# Minibinder design against a UBN2 domain-containing protein

The target is a UBN2 domain-containing protein from Pentapetalae.

Target sequence: MKFNGLNFSEWSEQVQFHLGVLDLDLALSTDKPVALTDTSSTEQRSFHKVWEMSNRLSLMFMRMTVTNNIKSTIPATDNAKEFMQSVENLSQSKSADKSRAGTLMGTLTTIKYDGSRTMHEHVTEMANIAARLRSMGMKVDESFLV

Starting binder: SEEEEREVEEIIEAAKEWFRSIVDRAERRLRRRGIEVDEERFERLLREDFREIERRGREIFSRPGDPFDKLLEFLIFVSNLAERFAEEIAQ

This is the structural model for those sequences.
């Protein structure tokens, strides 16, 4: 499977599972370590190397499992946690758009004239809802609005 | 696609670096135990295994199928190859 814009939870579980099997998931669970200096310990240098390998392989893993058209919209990064966060942000944005479109379509299909407004105000509200749906890429038939 | 081919070559190069890190650690462990490692033999085996990693990676990623399955298959192959390398240099 690949990330399709909406399946973040499933995709991220697969990423973490596969990298975890290989002990390569360190960079997904921890932040980039502080830069090495001349006084850095052997332990700090070792951790830095393990983290950098995990980070590089995690990034490659994630990039190969995201569709190309979506990949072009993700900000460039050399940090695996940042890449994962950007994928999550994109998925949340697309899910919100889908939910909002569904709410607007539901309103449009159930909207009733109740006499508390002029007919002009009623028709104007329907036209505004249809315009918002069209701005999201939805096709709204003119006959639907009559 | 050209982008997918570029990404395949990038993962192959990253896998070779991962392989190198594993075998370098194995060499250091052997030396700490007082086991002598022939450097010329080490470098020859490294070149041979790098070629195998490249061949296998290109083969795996040329197949249709789930990218998660292909990635796992490839990296398991690399890990197993590194174990065999470590056994070879200990002889």
């Amino acid at each position: 499977m690949k990330f399709n814009g909406l399946n973040f939870s499933e995709w991220s579980e697969q990423v973490q599972f596969h990298l975890g099997v290989l002990d390569l998931d360190l960079a997904l669970s921890t932040d980039k370590p502080v830069a090495l200096t001349d006084t850095s310990s052997t332990e700090q240098r070792s951790f830095h190397k393990v983290w950098e390998m995990s980070n590089r392989l995690s990034l490659m893993f994630m990039r190969m499992t995201v569709t190309n058209n979506i990949k072009s919209t993700i900000p460039a990064t050399d940090n695996a946690k940042e890449f994962m966060q950007s994928v999550e942000n994109l998925s949340q944005s697309k899910s919100a758009d889908k939910s909002r479109a569904g709410t607007l379509m539901g309103t449009l299909t159930t909207i009733k004239y109740d006499g508390s407004r002029t007919m002009h105000e009623h028709v104007t509200e329907m036209a505004n809802i249809a315009a918002r749906l069209r701005s999201m890429g939805m096709k709204v038939d003119e006959s639907f609005l009559v | 696609s050209e982008e997918e081919e570029r990404e395949v070559e990038e993962i192959i190069e990253a896998a070779k670096e991962w392989f190198r890190s594993i075998v370098d650690r194995a060499e250091r462990r052997l030396r700490r135990r007082g086991i002598e490692v022939d450097e010329e033999r080490f470098e020859r085996l490294l070149r041979e295994d790098f070629r195998e990693i490249e061949r296998r990676g290109r083969e795996i990623f040329s197949r249709p199928g789930d990218p998660f399955d292909k990635l796992l298959e490839f990296l398991i192959f690399v890990s197993n190859l590194a174990e065999r390398f470590a056994e070879e240099i200990a002889q």

All structures and binding effects described here are computed, not measured.

## D66E

Binder Asp66, in a loop, hydrogen-bonds to the backbone of target Met1. For the D66E variant, the predicted affinity improves, and it becomes the running best.

Glu66 only grazes target Met1 and Lys2. Binder Trp18 gains target Leu22, while helix 3 loses contacts with target Trp11, Leu22 and Thr65. These shifts do not clearly explain the gain.

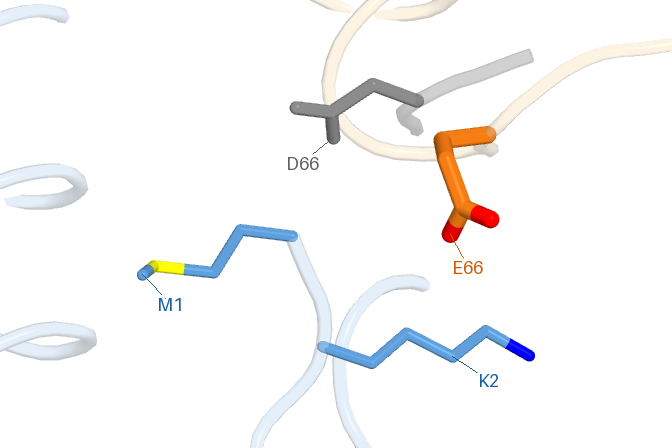
D66E beside target Met1 and Lys2, with the old side chain gray, the new one orange and target residues blue. In every panel, a dashed line is a polar contact in that particular model; only those that persist from model to model count as bonds in the text.

## E10Y

Binder Glu10, on helix 1, lightly brushes target Arg56 and Met60. With E10Y, the binder is predicted to bind far less readily, and the substitution is dropped.

No reliable binding arrangement emerges. The ring may be too bulky here, or the negative charge near Arg56 may be missed.

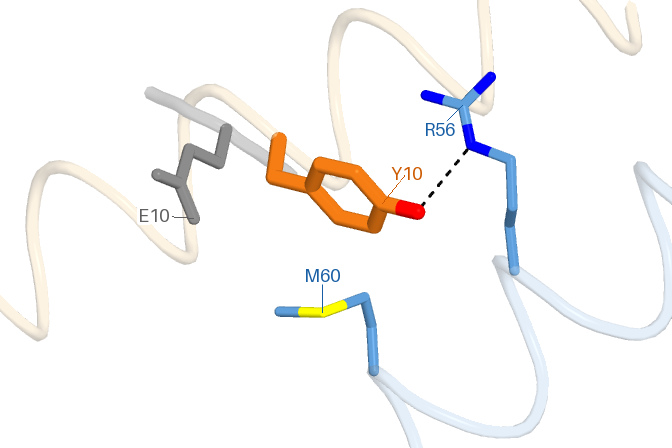
E10Y with target Arg56 and Met60.

## A14V

Binder Ala14, on helix 1, rests against target Arg56 and Met60. Introducing A14V severely compromises the computed affinity, so alanine stays.

Val14 also reaches target Leu57, but binder Leu75 loses target Phe61. The branched side chain probably crowds a close approach between the helices.

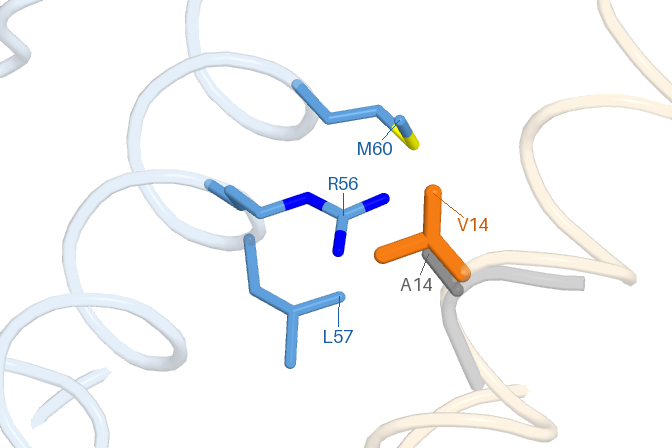
A14V with target Arg56, Leu57 and Met60.

## I22K

Binder Ile22, on helix 1, has no consistent contact with the target. The modelled interaction of the I22K variant gains strength over the running best, and the substitution is carried forward.

Lys22 makes no lasting contact either, so any benefit is presumably indirect.

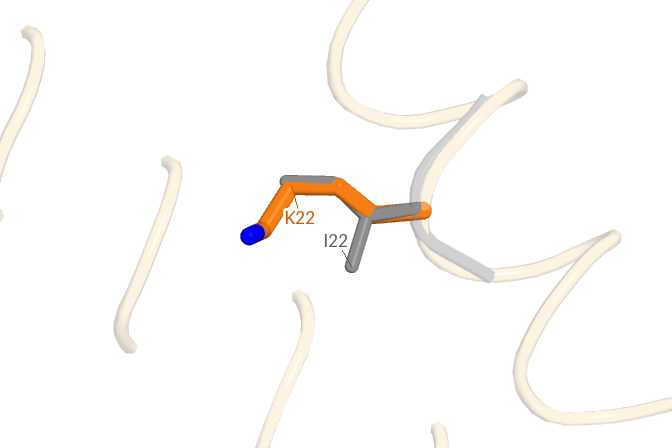
I22K, with no target residue near enough to draw.

## A15W and E66K

Binder Ala15, on helix 1, just reaches target Leu57, and binder Glu66 skims target Met1. The variant with A15W and E66K is predicted to bind far less tightly than the running best. Neither is kept.

The complex cannot be modelled reliably. Tryptophan may not fit, or a positive charge may be unwelcome near target Lys2, but the effects cannot be separated.

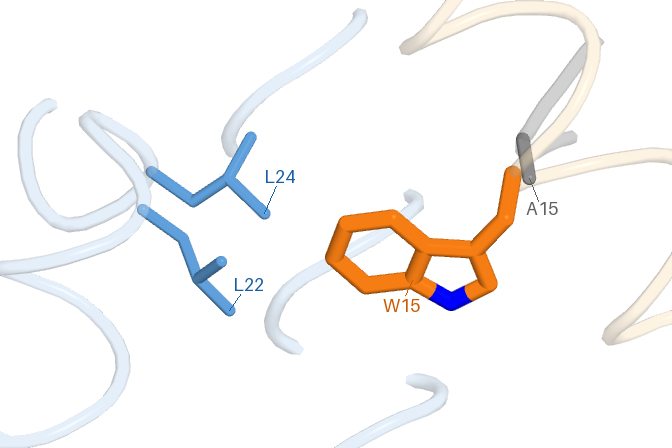
A15W with target Leu22 and Leu24.

## E66F

Binder Glu66 makes only glancing contact with target Met1. For the E66F variant, the predicted affinity declines sharply, and glutamate remains.

Phe66 finds no stable partner, and binder Leu75 loses target Phe61. This loop position seems to offer no pocket for a hydrophobic ring.

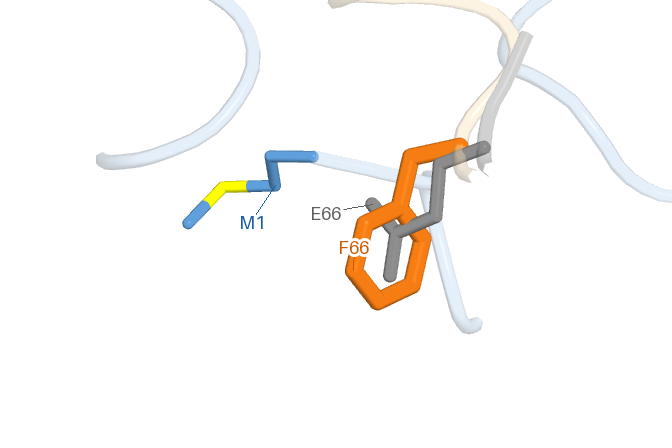
E66F with target Met1.

## A15E

Binder Ala15 sits at the edge of contact with target Leu57. With A15E, the binder is expected to bind much less readily, and the variant is set aside.

Glu15 forms a salt bridge with target Arg56 and lies against Met60, but the binder now docks differently. A charged side chain near Leu57 probably disrupts the original fit, at a cost the salt bridge does not repay.

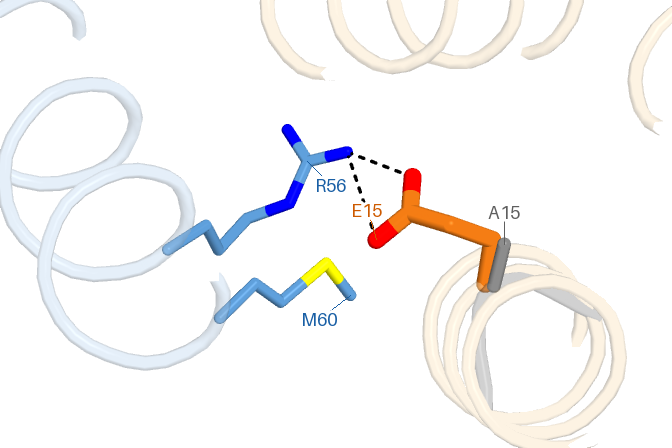
A15E with target Arg56 and Met60, the old binder superimposed on the new pose.

## W18F and E66D

Binder Trp18, on helix 1, nestles against target Leu22, Leu24, Met53 and Leu57, while binder Glu66 grazes target Met1. Together, W18F and E66D lower the computed affinity, and neither is carried forward.

Phe18 keeps Met53 and Leu57 but loses Leu22 and Leu24. Asp66 recovers its hydrogen bond to the Met1 backbone, and some starting contacts return. The smaller ring may cover the hydrophobic patch less well, but E66D also undoes an earlier gain, so either could be responsible.

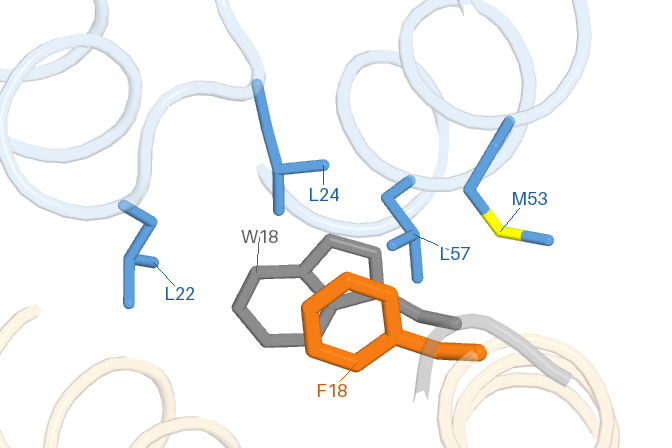
W18F with target Leu22, Leu24, Met53 and Leu57.

## F68L

Binder Phe68, on helix 3, fits among target Met1, Gln14, His18, Phe61 and Thr65. The modelled interaction of the F68L variant loses much strength against the running best, so phenylalanine stays.

Leu68 retains only Phe61 and Thr65. Binder Pro67 also loses target Lys2, and binder Leu75 loses target Phe61. Leucine is probably too small to fill the space the flat ring occupies.

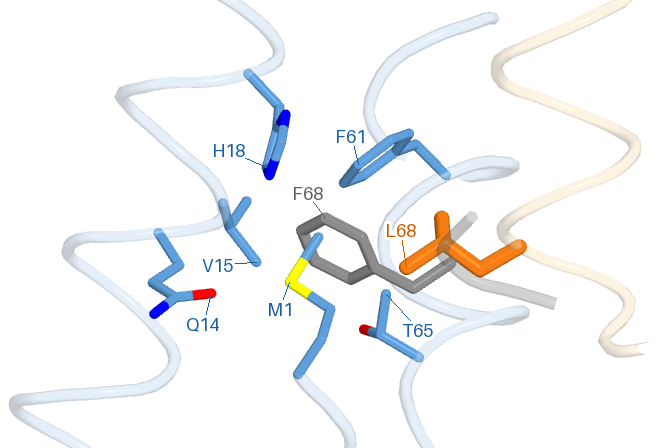
F68L with target Met1, Gln14, Val15, His18, Phe61 and Thr65.

## R25V and P67M

Binder Arg25, on helix 1, brushes target Val50, and binder Pro67, at the start of helix 3, leans on target Lys2. The variant with R25V and P67M is predicted to bind more tightly and becomes the running best.

Val25 has no persistent contact, while Met67 settles against target Met64. Binder Glu7, Phe68 and Leu72 gain target Met64, Val15 and Phe61, respectively. Better hydrophobic packing is a plausible cause, though neither substitution is tested alone.

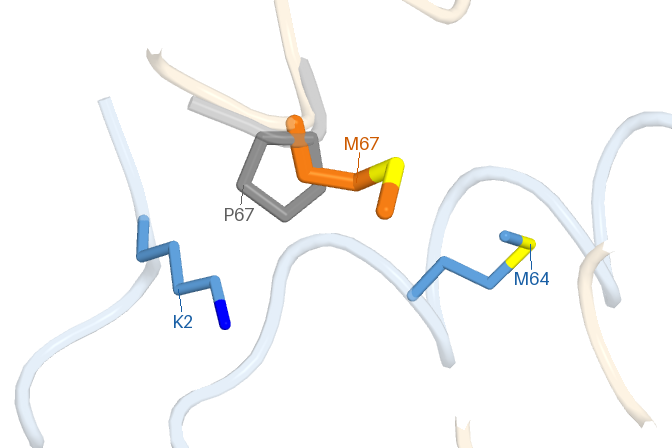
P67M with target Lys2 and Met64.

## L71F

Binder Leu71, on helix 3, contacts target Phe61 and Met64. For the L71F variant, the predicted affinity holds roughly steady, and leucine is retained.

Phe71 adds target Met60, but binder Phe68 loses target Val15 and binder Leu75 loses target Phe61. The gain and losses may cancel.

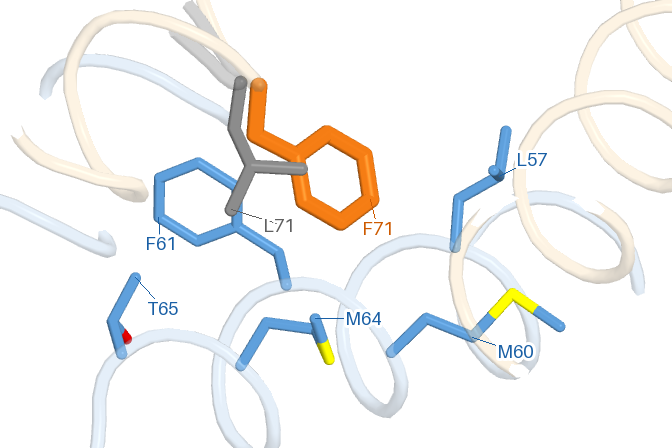
L71F with target Leu57, Met60, Phe61, Met64 and Thr65.

## L75Y

Binder Leu75, on helix 3, lies against target Leu22 and Phe61. With L75Y, the binder is expected to bind about as before, and the running best is unchanged.

Tyr75 adds target Leu19, Leu24 and Leu57, and hydrogen-bonds to the Leu57 backbone. However, binder Ala14, Trp18 and Phe68 lose target Leu57, Leu22 and Val15, respectively. The ring appears to win contacts at its neighbors' expense.

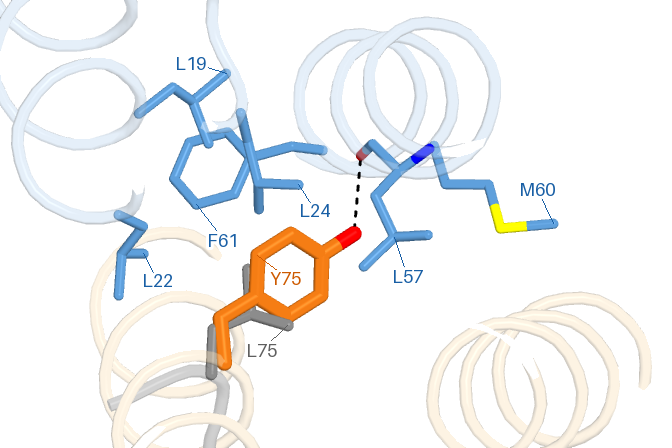
L75Y with target Leu19, Leu22, Leu24, Leu57, Met60 and Phe61.

## M67F

Binder Met67 rests against target Met64. Introducing M67F greatly reduces the computed affinity, so methionine stays.

No dependable model of the complex results. A rigid ring may not fit where flexible methionine does.

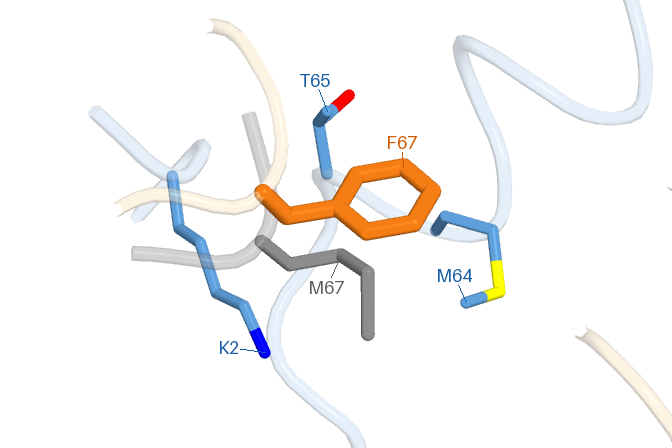
M67F with target Lys2, Met64 and Thr65.

## M67Y

M67Y replaces the same binder methionine next to target Met64. The modelled interaction is far weaker than that of the running best, and the variant is dropped.

Tyr67 touches target Lys2 and Met64. Contacts form elsewhere, but binder Glu7, Ala14 and Trp18 lose target Met64, Leu57 and Leu22, respectively. A bulky ring here may ease helix 1 off the target.

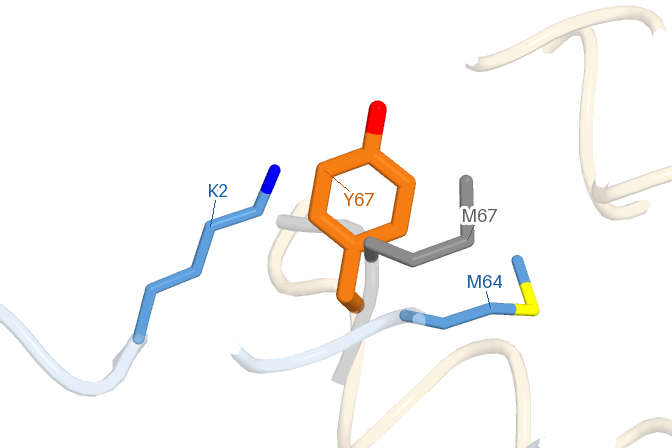
M67Y with target Lys2 and Met64.

## E17Y

Binder Glu17, on helix 1, contacts target Met53 and forms a salt bridge with target Arg56. The E17Y variant is predicted to bind about as tightly as the running best and is not adopted.

Tyr17 keeps Met53 but gives up the salt bridge, which suggests that this charge pair is replaceable.

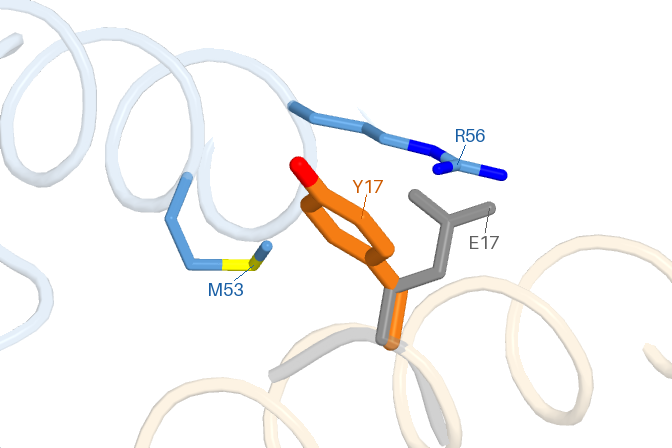
E17Y with target Met53 and Arg56.

## E66S

In the running best, binder Glu66 now hydrogen-bonds to the backbone of target Met1. For the E66S variant, the predicted affinity is essentially unchanged, and glutamate is kept.

Ser66 makes the same bond, so a negative charge seems unnecessary. The bond alone cannot explain this position's preferences, since the less favored aspartate also forms it.

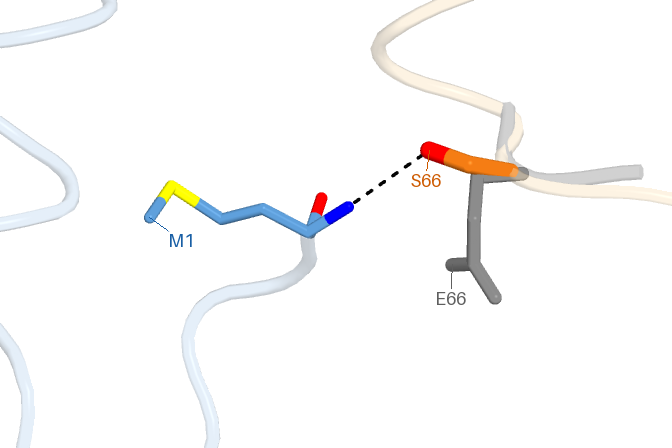
E66S with target Met1.

## The overall best design

The best design carries I22K, R25V, D66E and P67M. Its interface is modelled with confidence, and it is predicted to bind far better than the starting binder.

Final binder: SEEEEREVEEIIEAAKEWFRSKVDVAERRLRRRGIEVDEERFERLLREDFREIERRGREIFSRPGEMFDKLLEFLIFVSNLAERFAEEIAQ

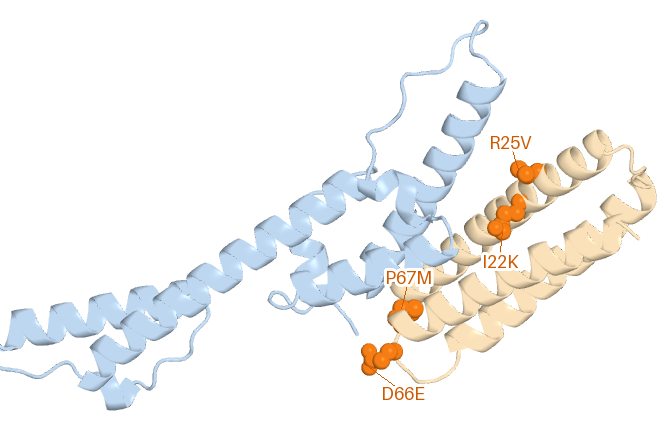
The final complex, with the target pale blue, the binder pale orange and side chains that differ from the start as orange spheres.

## What the target wants from a binder

The predictions favor a largely hydrophobic face built from binder helices 1 and 3. Phe68 supplies an aromatic ring between target His18, Phe61 and their neighbors, where leucine falls well short. Trp18 covers target Leu22, Leu24, Met53 and Leu57, although its advantage over phenylalanine is not isolated. Ile11, Met67, Leu71, Leu72 and Leu75 complete the packing around target Met60, Phe61, Met64, His18 and Leu22. Larger rings at binder positions 71 and 75 are tolerated without predicted gain.

At the binder's polar positions, Glu7 pairs with target Lys71, position 17 accepts glutamate or tyrosine, and position 66 suits glutamate or serine. Away from direct contact, lysine is favored over isoleucine at position 22, while Val25 is supported only together with Met67.

The predictions favor keeping alanine at binder positions 14 and 15 and avoiding the aromatic rings tried at 10, 66 and 67. Throughout, a new contact is a poor guide to predicted affinity when it disturbs the packing around it.